# Nanobody mutations against an Ammoniphilus GAF domain

The target is a GAF domain-containing protein from Ammoniphilus, possibly just one domain of it.

Target sequence: MSMAADIVTLELIAAVHQVTEVDQTTYDHLVHRLQNQVAHFDWVGIYLLDSLNEYDLKASSGDQMPESIARKAILQVPITSSCEEVLGRITVTSKTAIAFDESDYTSLEALAYEIGKKVEQSLKNHQ

Starting nanobody (VHH), 124 residues: QVQLQQSGGGLVQAGGSLRLSCAASGRTHSAFAVGWFRQAPGKEREFVGGIFLVLPSTTYADSVRGRFTISRDDAKATVYLQMNSLKPEDTAVYYCATSRFGLLYEDPESYDIWGQGTQVTVSS

Folding the sequences together gives this model.
């Protein structure tokens, strides 16, 4: 079943709110749900910055981001703290050129913001 | 509105290197990604690679992967395309283009703002 990205991200925001910390099971759920339910989301990955400020792939809907021959578009949104500091990113690819619109971007941005609040809180809790 | 001014380019022997520049002016906070394209005579523009400006990350077409590197200098609002190990088939006019909302499309029709183009000629 194909769903609009704004509907899927609202459901996923609710799921993120229900956890104290976003664990690996939650990251996996987010990427697979996005890929399975939004028809033009062909690959989804969530990255977090590690202690060396390098992006670490936490979860993806496939083993690797598709090579350029197998994708035509990329959408990327930051995962940010309450101070708008970058903590990570969500990356989505599509096999279809001109696949994404502003609604896709703003929906993923809203989800990324909620993930960011949980990641920030988790960092404070484990100092 | 964002404007893109290109520089660099020229004639180089196969195996050589060139660096192209794409300097942004105007309202640069609205430019979240820069794509590089090239167009050989009689052919359509093709995607070379791109960079996300807010979330520094790069992607490349398979034909240039490992030979070309895209970087940026935020203080100068400039994106660079470093081209190494150049081949005669890299001969083309190179263009930079920008997209907002952190989007990179391989389709040139998805971009509204383009640099003026820079000729690169690689002699055998």
């Amino acid at each position: 079943m194909s769903m609009a990205a704004d509907i899927v991200t609202l459901e996923l925001i609710a799921a993120v709110h229900q956890v104290t910390e976003v664990d690996q099971t939650t990251y996996d759920h987010l990427v697979h749900r996005l890929q399975n339910q939004v028809a033009h989301f062909d690959w989804v990955g969530i990255y977090l910055l590690d202690s060396l400020n390098e992006y670490d792939l936490k979860a993806s809907s496939g083993d690797q981001m598709p090579e350029s021959i197998a994708r035509k578009a990329i959408l990327q949104v930051p995962i940010t703290s309450s101070c708008e500091e970058v903590l990570g990113r969500i990356t989505v690819t599509s096999k279809t050129a001109i696949a994404f619109d502003e609604s896709d971007y703003t929906s993923l941005e809203a989800l990324a913001y909620e993930i960011g609040k949980k990641v920030e809180q988790s960092l404070k809790n484990h100092q | 509105q964002v404007q893109l001014q290109q520089s660099g380019g020229g004639l180089v022997q196969a195996g050589g290197s060139l660096r192209l520049s794409c300097a942004a002016s105007g309202r640069t906070h609205s430019a979240f990604a820069v794509g590089w394209f090239r167009q050989a005579p009689g052919k359509e523009r093709e995607f070379v690679g791109g960079i996300f400006l807010v979330l520094p990350s790069t992607t490349y077409a398979d034909s240039v992967r490992g030979r070309f590197t895209i970087s940026r200098d935020d203080a100068k609002a400039t994106v660079y395309l470093q081209m190494n190990s150049l081949k005669p088939e890299d001969t083309a006019v190179y263009y930079c283009a920008t997209s907002r909302f952190g989007l990179l499309y391989e389709d040139p029709e998805s971009y509204d703002i383009w640099g003026q183009g820079t000729q690169v000629t690689v002699s055998s």

The site centers on the target strand running through K72, I74 and Q76, with R89 and the stretch from A97 to Y105 nearby. The binder's CDR3 pairs with that strand, backbone to backbone, and CDR2 lies alongside. Numbering is sequential along each chain, not an antibody scheme.

All structures and outcomes here are computed predictions, untested by experiment. Each design is compared with the parent, the best design so far.

## L55T, F101L, Y105S, D107E

This variant seems, by prediction, to bind far more strongly than the starting design. In CDR2, T55 keeps leucine's backbone hydrogen bond to target Q76 and adds one through its hydroxyl. In CDR3, L101 still rests against target E102 and Y105, S105 hydrogen-bonds to the backbone of target A97 instead of F100, and the longer E107 reaches target I98. No mutation can be credited alone, and all four carry forward as the parent.

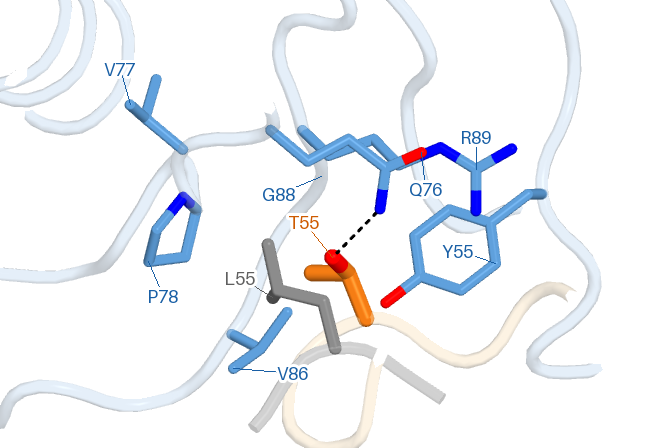
L55T near target Q76, P78 and R89, with the old side chain gray, the new one orange and target residues blue. Only one of the repeated predictions is pictured each time, with dashes for its possible hydrogen bonds; the text follows the consensus of the predictions, so the two can differ.

## F52L, V54W, T55Y

According to the prediction, these CDR2 mutations make the binder much worse at holding the target. W54 covers more surface, but the binder's new Y55 loses threonine's hydrogen bonds to target Q76, and L52 no longer reaches target I74. The added bulk apparently cannot compensate.

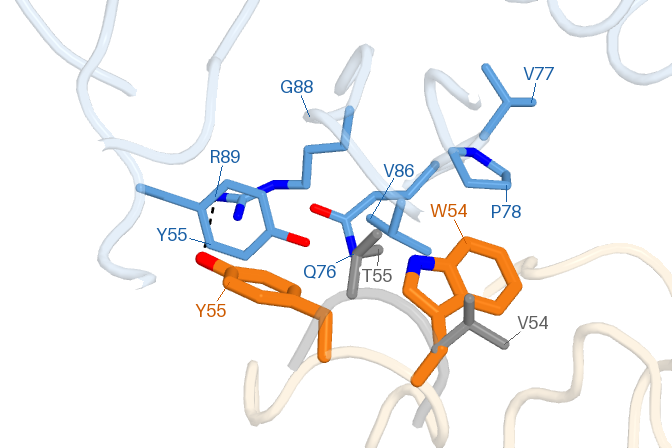
T55Y and V54W near target Y55, Q76 and P78.

## F52Y, L103G, L104D

The computed effect on binding is strongly unfavorable. No reliable pose emerges, so the new contacts are unknown. In the parent, L103 lies against target F100 and L104 pairs with the backbone of target I74. Glycine and aspartate plausibly suit this nonpolar stretch poorly.

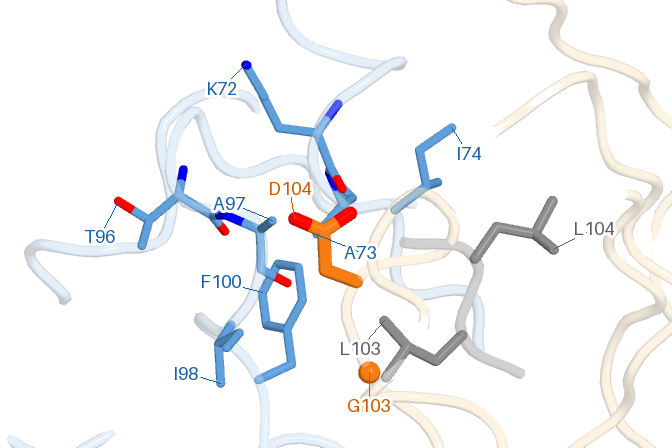
L103G and L104D, laid onto the parent's pose, near target I74 and F100.

## F52I, L101E, L104I

With these mutations, the binder likely ranks far below the parent in predicted binding. E101 puts a negative charge beside target E102, a probable repulsion. I52 loses phenylalanine's contact with target I74, while I104 preserves the backbone pairing.

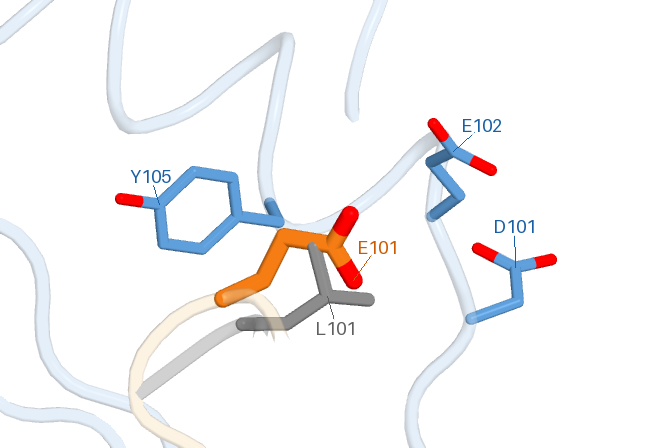
L101E near target D101, E102 and Y105.

## L101A, L103I, L104F

This CDR3 variant is predicted to reduce affinity greatly. Its placement is too uncertain for contacts to explain the result. Alanine may be too short to cover target E102 and Y105 as leucine does, but the other mutations could also matter.

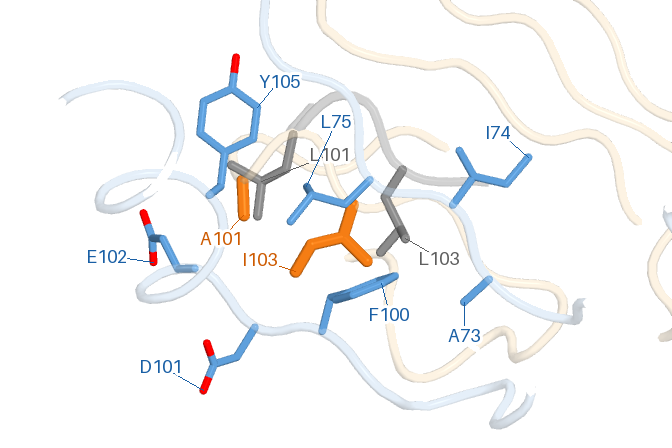
L103I and L101A near target L75, F100 and Y105.

## F52W, L103A, E106R

In the model, this design may well bind far less avidly. R106 gains hydrogen bonds to the backbone of target S68 and I69 but forfeits the salt bridge with target K72. A103 touches target L75 instead of F100, suggesting it is too short to span that patch. W52 keeps phenylalanine's partners.

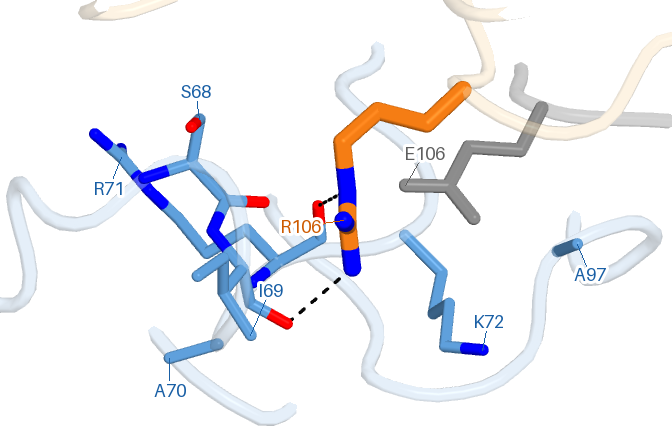
E106R near target S68, I69 and K72.

## V54L, S57D, L101F

This variant seems, in the prediction, to bind more strongly than the parent. D57 turns serine's glancing contact into a salt bridge with target R89. The restored F101 ring spreads over target L75 and D101 as well as E102 and Y105, and binder R100 gains a salt bridge with target E102. L54 only grazes target V86, so charge pairing and broader packing are the likelier causes. All three carry forward as the new parent.

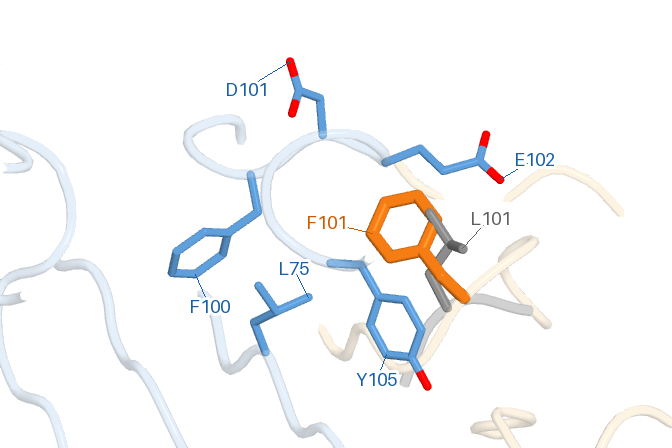
L101F near target L75, D101, E102 and Y105.

## D57S, F101H, G102F, L104V

According to the prediction, these mutations make the binder worse at holding the target. S57 trades the salt bridge with target R89 for a hydrogen bond to Q76. H101 hydrogen-bonds to target E102 but loses contact with L75 and D101. F102 adds packing from target Q76 to P78, and V104 keeps its backbone pairing, apparently without offsetting the losses.

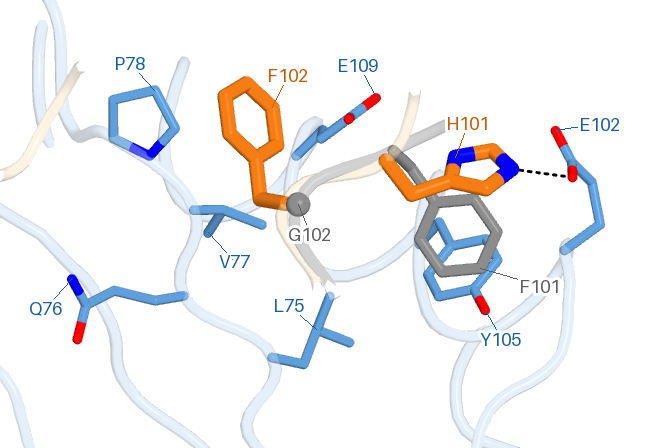
G102F and F101H near target Q76, P78, E102 and Y105.

## D57N, F101V, G102L, E107F

The modelled effect on binding is highly unfavorable. Uncharged N57 cannot form the salt bridge with target R89, and the small V101 retains only target Y105, which L102 now also touches. F107 shifts from target I98 toward K72. Lost charge pairing and thinner packing at binder position 101 may both contribute.

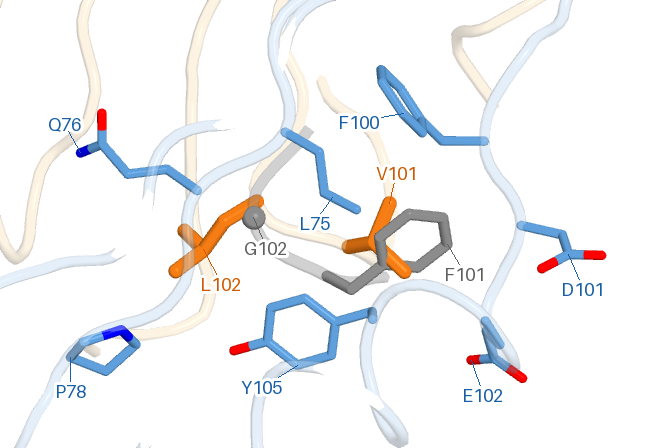
F101V and G102L near target Q76, E102 and Y105.

## A31R, L54F, G102M, L103F

This design is expected to rank far below the parent as a binder. Each new side chain gains something: R31 in CDR1 forms a salt bridge with target E109, while F54 reaches target P78, M102 target Y105 and F103 target L75. Yet binder T55 loses its backbone hydrogen bond to target Q76 and some packing, suggesting that the added bulk displaces CDR2.

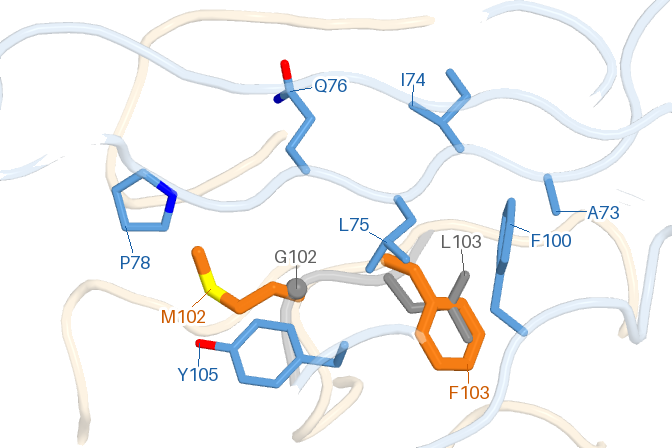
G102M and L103F near target L75, Q76, F100 and Y105.

## F101S, L103V, S105M

The model treats this variant as a large loss of affinity. S101 gives up nearly all the ring's packing, and V103 touches target L75 rather than F100. M105 settles among target A73, I98 and F100 but loses serine's hydrogen bond to A97. Thinner nonpolar cover at binder positions 101 and 103 is a plausible cause.

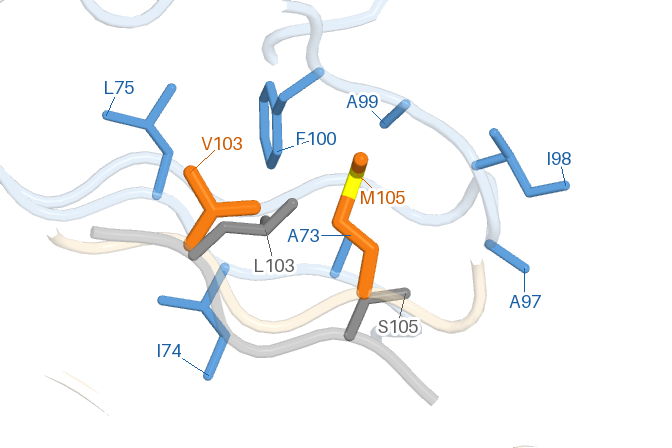
S105M and L103V near target A73, L75, I98 and F100.

## T55M, F101L, L104F

These mutations are predicted to leave the binder much less avid. M55 has no hydroxyl and loses the hydrogen bonds to target Q76, touching only R89. L101 no longer reaches target L75 or Y105. F104 adds packing on target I74, while binder T59 loses hold of that residue and of target R71.

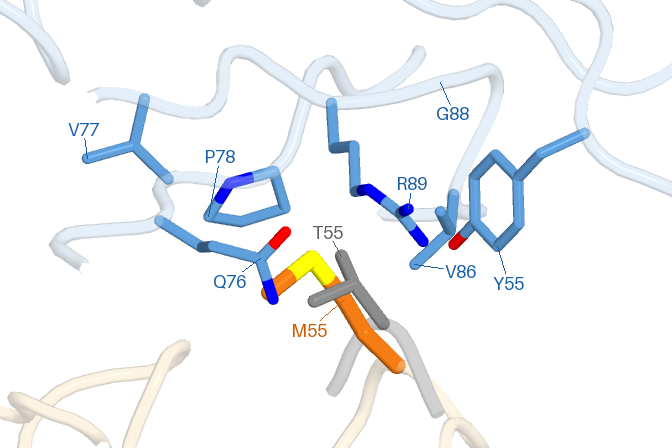
T55M near target Q76, P78 and R89.

## L54I, T55N, F101L, L103G

It seems from the model that this variant binds far less strongly. N55 still hydrogen-bonds to target Q76 but loses the backbone bond and the packing on P78, so polarity alone may not suffice. I54 gains a backbone hydrogen bond to target Y55. In CDR3, L101 covers less surface and G103 leaves target F100 untouched.

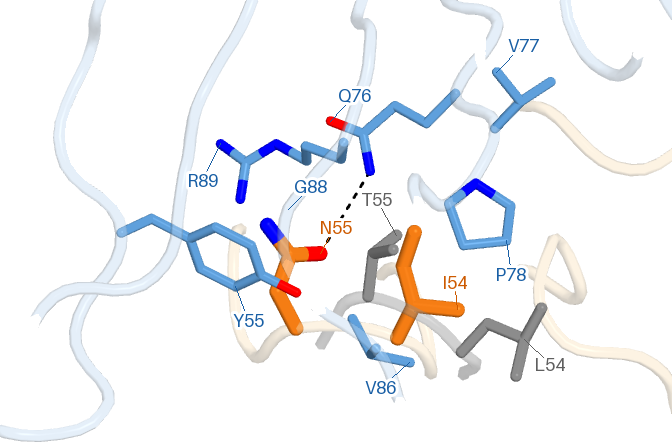
T55N and L54I near target Y55, Q76 and R89.

## P56G, R100N, E106T

According to the prediction, the binder is about as good at holding the target as before, and the parent stays. N100 and T106 give up the salt bridges with target E102 and K72, so those appear dispensable here. T106 keeps both packing and backbone pairing with target K72, and G56 replaces a proline that hardly touches the target.

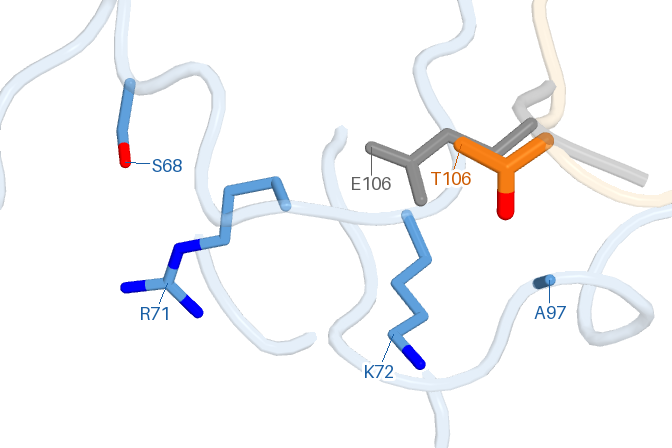
E106T near target R71 and K72.

## T55V, P56I, R100F, G102L

The predicted effect on binding is markedly unfavorable. Valine resembles threonine without the hydroxyl, and V55 loses the hydrogen bonds to target Q76 and the packing on P78. The binder's I56 and F100 find no steady partner. L102 keeps its backbone pairing with target Q76 but adds bulk there, another possible cost.

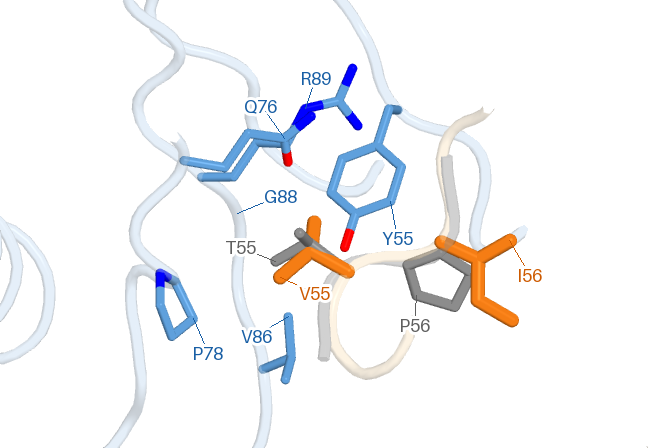
T55V and P56I near target Y55, Q76 and R89.

## T55R, P56T, L103V, E106K

This design likely falls far below the parent in computed binding. R55 abandons target Q76 for L49, N53 and Y55. K106 reverses the charge beside target K72, losing the salt bridge and packing. V103 still touches target F100, and T56 makes no steady contact.

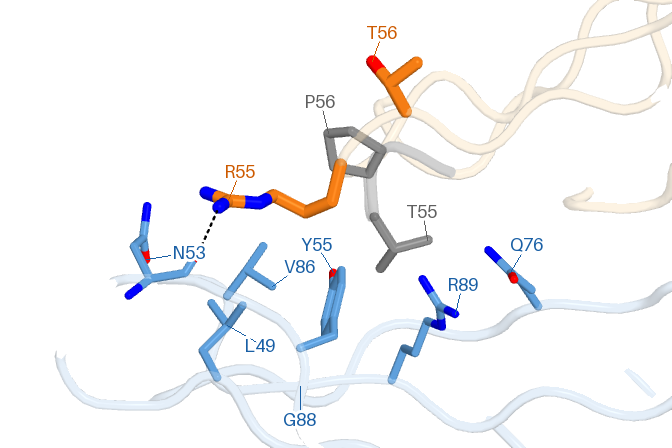
T55R and P56T near target L49, N53, Y55 and Q76.

## The resulting design

The best design overall carries V54L, L55T, S57D, Y105S and D107E, with F101 restored. It is predicted to bind far better than the start, with a confidently modelled interface.

Final sequence: QVQLQQSGGGLVQAGGSLRLSCAASGRTHSAFAVGWFRQAPGKEREFVGGIFLLTPDTTYADSVRGRFTISRDDAKATVYLQMNSLKPEDTAVYYCATSRFGLLSEEPESYDIWGQGTQVTVSS

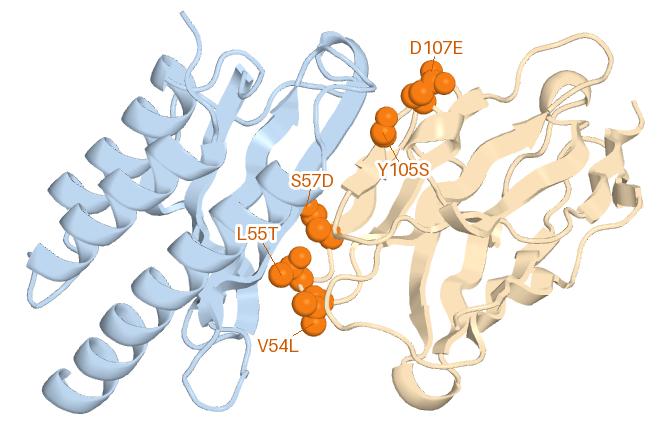
The final complex, target pale blue and binder pale orange, with side chains that differ from the start as orange spheres.

## What this target wants

Because mutations come in groups, these preferences are inferences. The predictions favor a CDR3 whose positions 102, 104 and 106 pair with the backbone of target Q76, I74 and K72. They favor glycine at 102, leucine at 104, a broad phenylalanine at 101 against target E102 and Y105, and leucine at 103 against target F100. Binder S105 and E107 suit the loop around target A97.

In CDR2, they favor F52 over target I74, a small hydroxyl-bearing T55 at target Q76, and an acidic D57 facing target R89. Binder positions 56 and 100 appear more tolerant, as does 106, which accepts threonine.

The predictions disfavor replacing binder T55, small or acidic residues at 101, shrinking 103, positive charge at 106, and aromatics at 54 or bulk at 102. Extra contacts seem to help little when they come at the expense of these anchors.